The target was an acyl carrier protein from Gammaproteobacteria, with this sequence: MNTVHEAKIKQIVAKVLGVNAEEIRNHENFVEAYGADSMSGIEILAGIEGAFQVRVDEAYLPQIISVDSILGFIHETLPAAECA

The starting design was a helical minibinder of 85 residues: SEGDEEYFARKLEEFNRRLRGAAEEPDPRKVRGVIDEVREGLEEVQRELRELERRDPREGRRLARKFRSSVRALELQLKLLEAQQ

The predicted pose of the binder on its target:
Amino acid sequence: MNTVHEAKIKQIVAKVLGVNAEEIRNHENFVEAYGADSMSGIEILAGIEGAFQVRVDEAYLPQIISVDSILGFIHETLPAAECA
Amino acid sequence: SEGDEEYFARKLEEFNRRLRGAAEEPDPRKVRGVIDEVREGLEEVQRELRELERRDPREGRRLARKFRSSVRALELQLKLLEAQQ
């Protein structure tokens, strides 16, 4: 949907997980596809906070599963009017 | 300076390694020890970054910005481990 947000998320995830951003598929589970663990999820969440200049409650850690889940979370957190 | 940047990077990387090890440690007393030591060390690093910002505002702000995500990740990792204790 939002290619700018998608690219930002992929760059963060790629850095944390040690993979190329181009290898990341939006639907793939980070644990299963790239070997992520709970600490990786925390690092990704912190990176999202920095890149989107938001504060994210750690209660949202379970939603740090795939690029698609992060995009959904960002959409819910950043209303469309603010994202535009 | 380059020396400051290298120092902070090494300290934060060490804290990350210790917390990852603690996440797999079966002895809760050892986990508590690591939590306490990393918390104290992280507070010291944050204090050192604030002092650098006062002494050299351009460099201090640059490094604070550079390491903001690492510090935040460590704070959340500490919260996670404490909740499991």

The site combined hydrophobic and acidic side chains. The target's helices supplied Ser38, Met39, Ser40, Ile42, Glu43, Ala46, Glu49, Glu58 and Leu61, and its loops added Asp37, Val56 and Asp57. The starting binder faced it with Asn16 and Arg20 on helix 1, and with Arg72, Ala73, Leu76, Gln77, Lys79, Leu80 and Leu81 on helix 3. All structures and binding outcomes here came from computation, and none was measured.

Each step made substitutions in the binder and was compared with the current lead, at first the starting design.

The first step, Leu19 to Gln with Arg72 to Glu, was predicted to weaken binding greatly. No reliable pose emerged. Leu19 had only grazed the target's Met39, whereas Arg72 had packed against the target's Ala46 and Glu49, formed a salt bridge with Glu49 and hydrogen-bonded to the backbone of Val56. Placing a negative charge beside Glu49 was the likelier cause, and the starting design stayed in place.

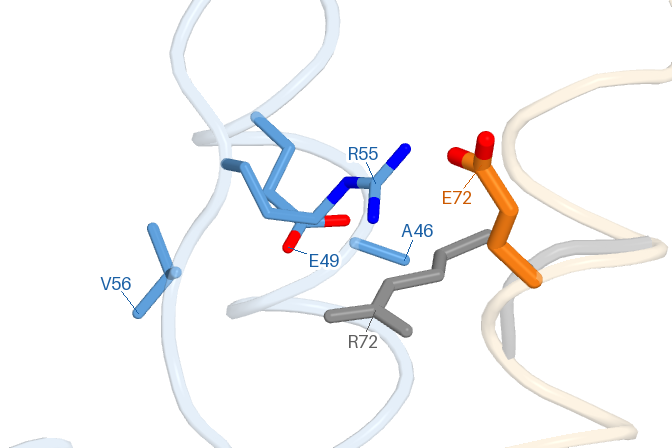
Arg72 to Glu, laid onto the earlier pose near target Ala46, Glu49, Arg55 and Val56, with the old side chain gray, the new one orange and target residues blue. Dashes in these pictures mark polar contacts in a single prediction; the text goes by what most predictions agree on, which may be fewer bonds.

Arg20 to Phe and Leu76 to Ile together were predicted to weaken binding, and left the placement of the binder uncertain. Arg20 had formed salt bridges with the target's Asp37 and Glu43, which phenylalanine cannot do. Leu76 had rested on the target's Ile42 and Glu58, and isoleucine, branching closer to the backbone, may have fitted there less well. The pair was dropped.

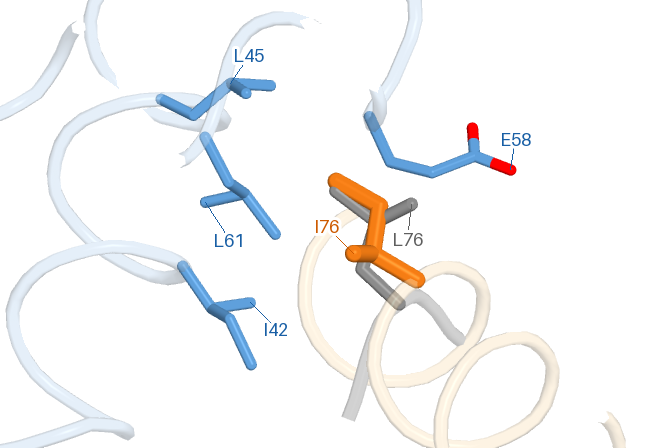
Leu76 to Ile, with target Ile42, Leu45, Glu58 and Leu61.

The next step combined Arg20 to His, Leu76 to His and Gln77 to Leu. Predicted binding weakened, again without a dependable model of the complex. Mostly neutral histidine was probably a poor replacement both for the charge of Arg20 and for the hydrophobic surface of Leu76. Any effect of Leu77, where glutamine had lain against the target's Met39 and Ile42, could not be separated out. None was kept.

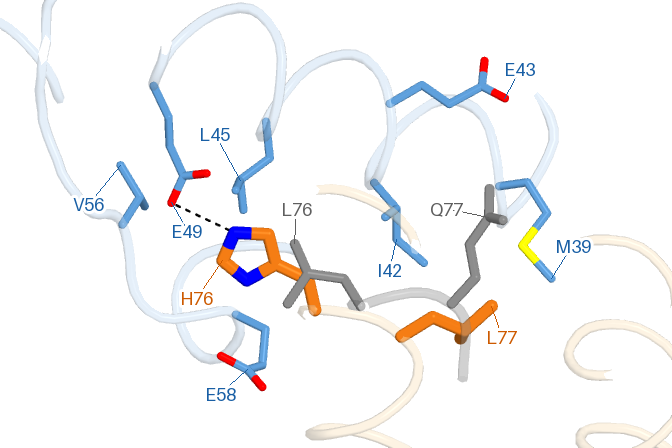
Leu76 to His and Gln77 to Leu, with target Met39, Ile42, Glu43, Leu45, Glu49, Val56 and Glu58.

Asn16 to Lys, Arg32 to Gln and Gln77 to Phe were predicted to strengthen binding. Where Asn16 had hydrogen-bonded to the target's Glu43, lysine formed a salt bridge and also packed against Glu43 and Met39. Phe77 covered the target's Met39 and Ile42 as glutamine had, but with a nonpolar ring better suited to those side chains. Position 32, on helix 2, made no lasting contact either way. The two interface changes plausibly shared the credit, and all three entered the current lead.

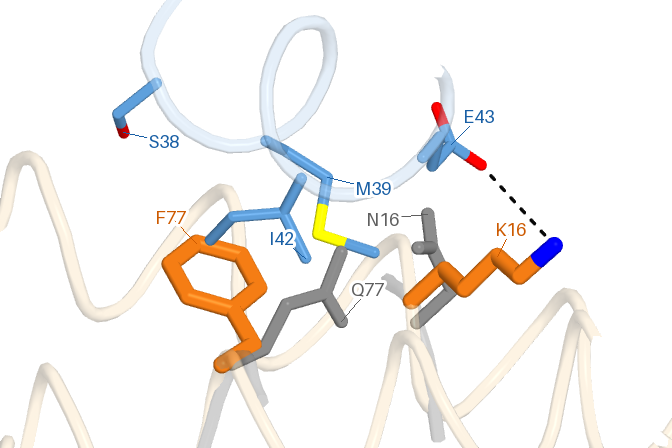
Gln77 to Phe and Asn16 to Lys, with target Ser38, Met39, Ile42 and Glu43.

For Ala23 to His with Ala73 to Met, the prediction was stronger binding. On helix 1, Ala23 had scarcely reached the target's Ser38, while histidine packed on Met39. Met73 kept alanine's contact with the target's Glu43 and extended to Ala46, although the binder's Arg72 lost its own packing there and Lys16 left Met39. Added surface coverage could have explained the gain, and both substitutions were carried forward.

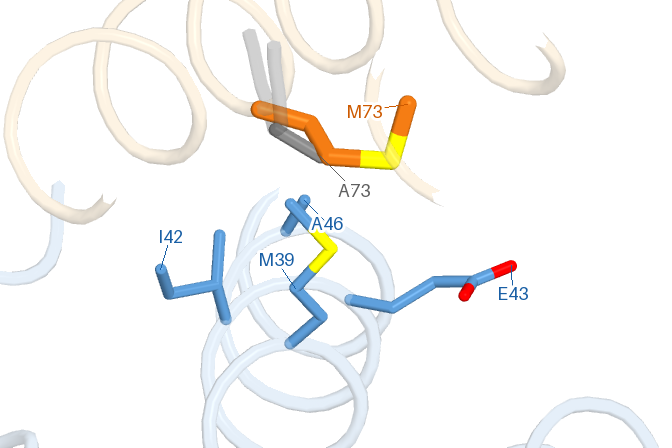
Ala73 to Met, with target Met39, Ile42, Glu43 and Ala46.

Glu24 to Pro, paired with Leu76 to Lys, was predicted to weaken binding sharply. The complex could not be modelled with confidence. Glu24 had made no steady contact, but proline could have distorted helix 1. Lysine at 76 brought a charge to where leucine had packed on the target's Ile42, and the nearby acidic Glu58 apparently did not compensate. The current lead was unchanged.

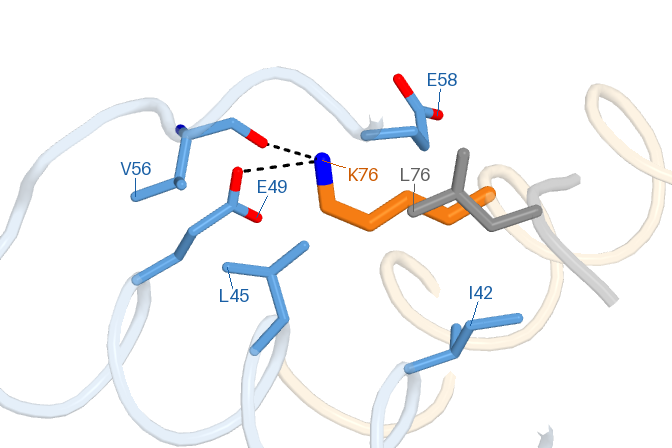
Leu76 to Lys, with target Ile42, Leu45, Glu49, Val56 and Glu58.

With Leu19 to Val and Met73 to Tyr, predicted binding fell steeply, and no convincing pose was found. Leu19 had been marginal to the interface, though it may have supported the binder's fold. Met73 had lain directly against the target's Glu43 and Ala46, where a rigid ring might not fit as a flexible chain could. Both were discarded.

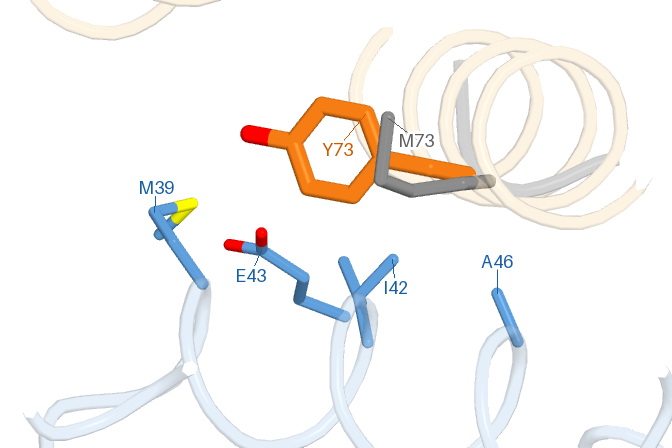
Met73 to Tyr, with target Met39, Ile42, Glu43 and Ala46.

Asp4 to Pro and Met73 to Ala were predicted to strengthen binding. Position 4 had no steady target contact before or after. The pose shifted, and the restored Ala73 packed on the target's Ile42 and Glu43. The binder's Arg72 and Leu76 now both met Ala46, Lys16 returned to Met39, and Arg72 moved away from the like charge of the target's Arg55. In exchange, Arg20 lost its salt bridge to Glu43 and His23 its packing on Met39.

A small residue at 73 may have let helix 3 seat better, which would mean that the earlier gain need not have come from methionine. An indirect effect of Pro4 could not be excluded. This design became the current lead.

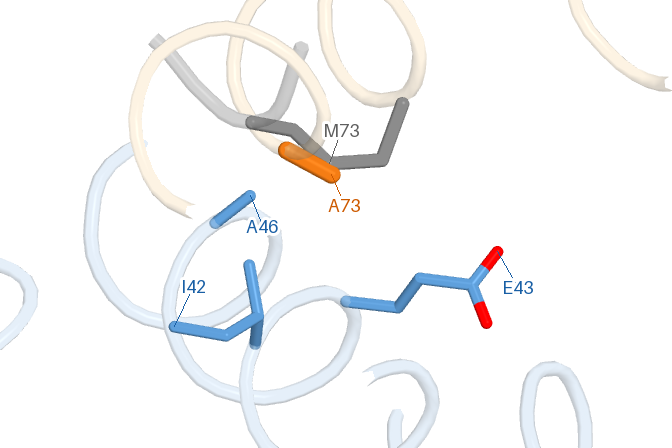
Met73 to Ala, with target Ile42, Glu43 and Ala46.

Lys16 to Asn together with Arg72 to Gln was predicted to weaken binding severely. The binder had no well-defined position on the target. Neutral amides had replaced the charges that paired with the target's Glu43 and Glu49. Because Asn16 had been compatible with a defined pose in the starting design, suspicion fell more on the loss of Arg72. Neither was retained.

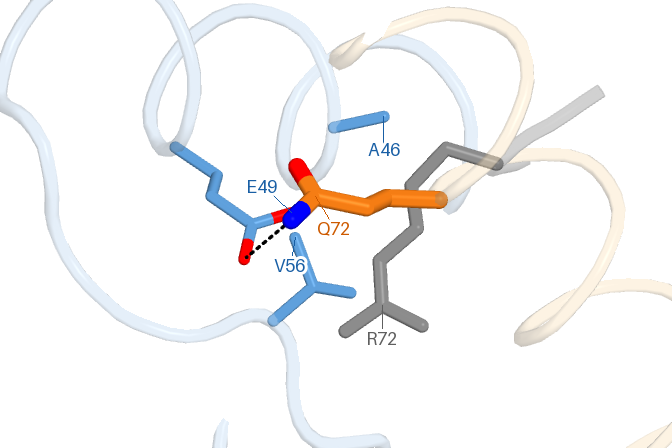
Arg72 to Gln, with target Ala46, Glu49 and Val56.

Lys16 to His and Leu74 to Met brought a large predicted loss of binding. His16 still touched and hydrogen-bonded to the target's Glu43, but lacked lysine's salt bridge and its reach to Met39. Position 74 lost its faint contact with Met39, and helix 3 gave up some packing on the target's Asp57 and Glu58. A hydrogen bond seemed a poor exchange for the charge pair, although Met74 might also have disturbed the helix. The current lead stood.

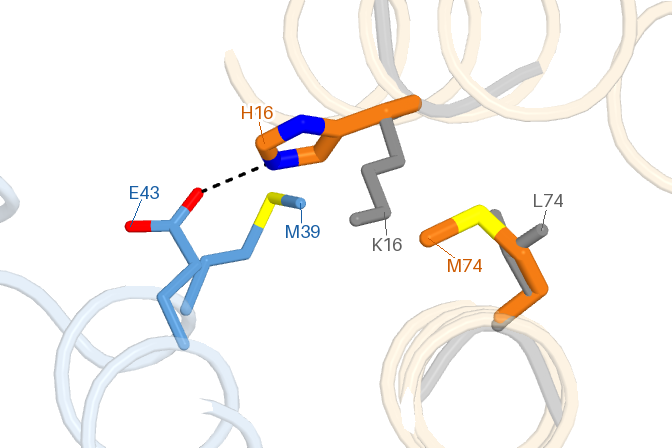
Lys16 to His and Leu74 to Met, with the old binder laid onto the new pose beside target Met39 and Glu43.

Another step made Arg72 to Asn, Ala73 to Asp and Leu76 to Val, and was predicted to weaken binding greatly. It gave no trustworthy pose and was set aside. Asparagine could not supply a salt bridge to the target's Glu49, and aspartate put a negative charge where alanine had touched Ile42 and Glu43. Valine was probably too short to span the target's Ile42, Ala46, Val56 and Asp57 as Leu76 had.

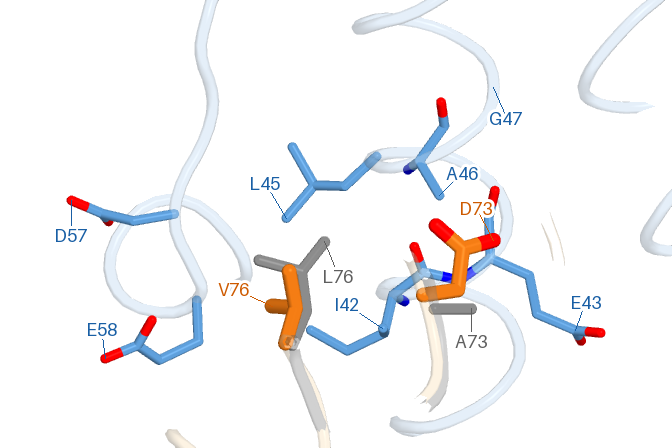
Leu76 to Val and Ala73 to Asp, laid onto the earlier pose with target Ile42, Glu43, Leu45, Ala46, Gly47, Asp57 and Glu58.

Ser69 to Phe with Leu76 to Phe left predicted binding much weaker. Ser69 had only brushed the target's Ala46, whereas the ring packed on Ala46 and Gly47. Phe76 kept the target's Ile42, Ala46 and Val56, and traded Asp57 for Glu49 and Glu58. Meanwhile the binder's Phe77 lost Ser38, Leu80 lost Glu58, and Arg72 came near Arg55 again. The added bulk may have unseated helix 3, so that new contacts did not mean a better fit. The pair was rejected.

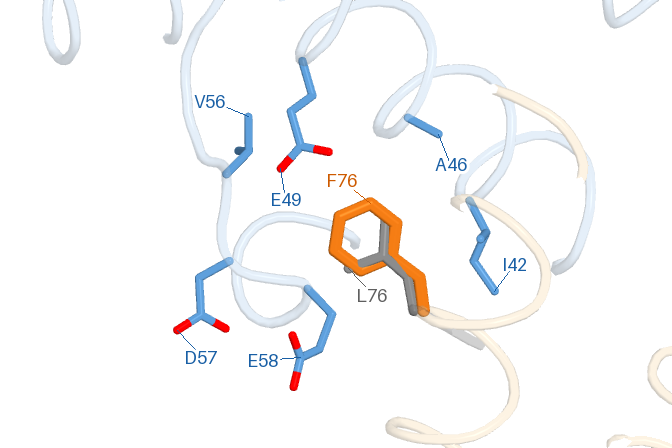
Leu76 to Phe, with target Ile42, Ala46, Glu49, Val56, Asp57 and Glu58.

Lys16 to Arg, Arg29 to Glu and Phe77 to Met were predicted to weaken binding. Arg16 preserved the salt bridge to the target's Glu43 but not lysine's packing, and position 29 remained off the interface. Met77 stayed on the target's Met39 and Ile42, exchanging Ser38 for Glu43. As the pose moved, the binder's Leu76 slipped off Ala46 and Asp57. Conserving charge and hydrophobicity was apparently not enough when the shapes changed, and the current lead remained.

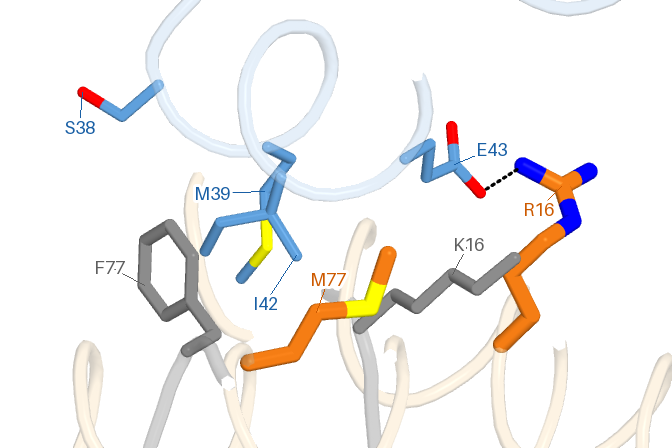
Phe77 to Met and Lys16 to Arg, with target Ser38, Met39, Ile42 and Glu43.

After Ser69 to Glu and Leu80 to His, binding was predicted to be weaker. Glu69 only skimmed the target's Lys15, Ala46 and Gly47, while His80 kept leucine's contact with Glu58 and added Leu61. These contacts did not explain the loss, though extra negative charge near an acidic site may have contributed. Neither substitution was adopted.

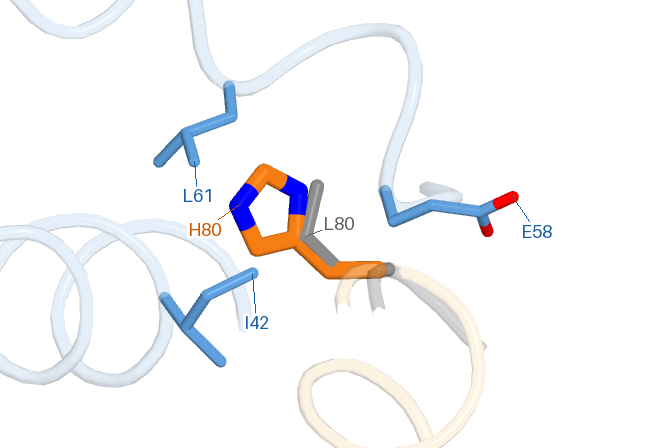
Leu80 to His, with target Ile42, Glu58 and Leu61.

His23 to Lys, combined with Phe77 to Ser, was predicted to weaken binding substantially. Lys23 made a hydrogen bond to the target's Ser38, which histidine had hardly touched. Ser77, however, reached only Met39, losing the ring's contacts with Ser38 and Ile42, and the binder's Leu76 also lost packing. New salt bridges from Arg20 to Glu43 and Lys79 to Glu58 seemingly could not replace the hydrophobic cover. The current lead held.

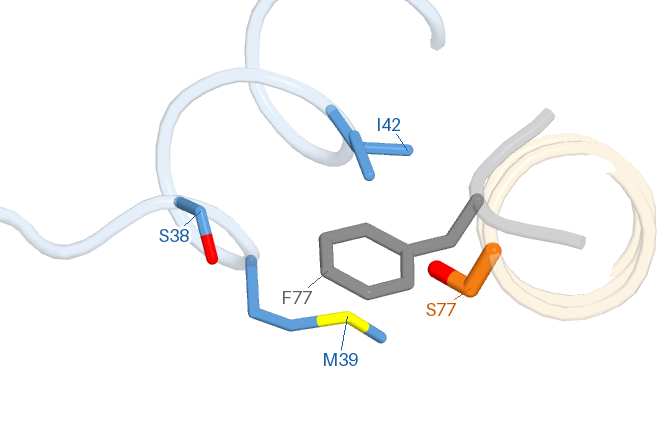
Phe77 to Ser, with target Ser38, Met39 and Ile42.

Arg72 to Gly and Leu74 to Asp produced far weaker predicted binding. Glycine kept only a trace of contact with the target's Val56, losing the backbone hydrogen bond, the Glu49 salt bridge and the packing on Ala46. Asp74 made no steady contact, and both residues could have destabilized helix 3. In the shifted pose, the binder's Lys16 no longer paired with Glu43, and Arg20 switched from Asp37 to Glu43. This variant was also dropped.

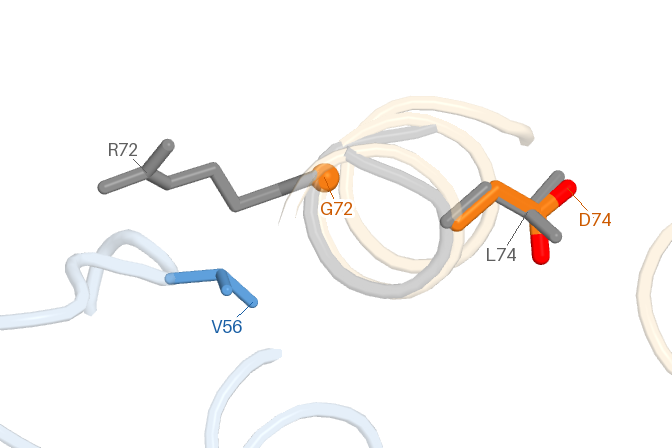
Arg72 to Gly and Leu74 to Asp, with the old binder laid onto the new pose beside target Val56.

The best design overall came from the eighth step and carried Asp4 to Pro, Asn16 to Lys, Ala23 to His, Arg32 to Gln and Gln77 to Phe. It had a confidently modelled interface and was predicted to bind far more strongly than the start.

Its sequence was: SEGPEEYFARKLEEFKRRLRGAHEEPDPRKVQGVIDEVREGLEEVQRELRELERRDPREGRRLARKFRSSVRALELFLKLLEAQQ

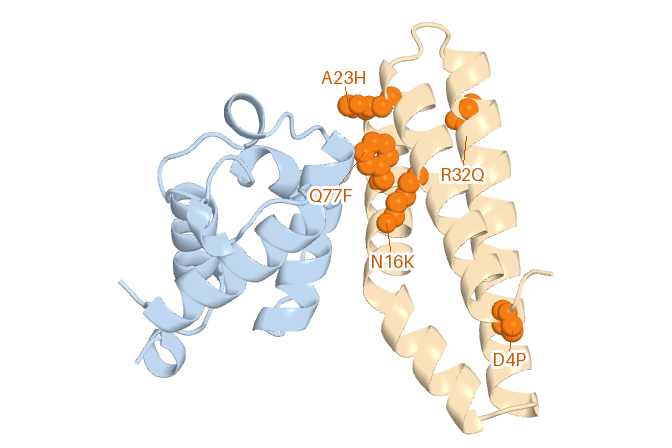
The whole final complex, with the target pale blue, the binder pale orange and side chains that differ from the start as orange spheres.

For this target, the predictions favored a hydrophobic center flanked by positive charges. The binder's Phe77 covered the target's Ser38, Met39 and Ile42, Leu76 spanned Ile42, Ala46, Val56 and Asp57, and a small Ala73 fitted against Ile42 and Glu43. Around them, Lys16 paired with the target's Glu43, Arg20 with Asp37, and Arg72 with Glu49 while also bonding to the Val56 backbone. Lys79 and Leu80 completed the edge against the target's Glu58.

Since substitutions always came in groups, preferences at single positions remained inferences. With that limit, the predictions argued against removing the positive charges at 16, 20 and 72, replacing Leu76 even with another hydrophobic residue, giving up the ring at 77, or putting an aromatic or acidic side chain at 69 or 73.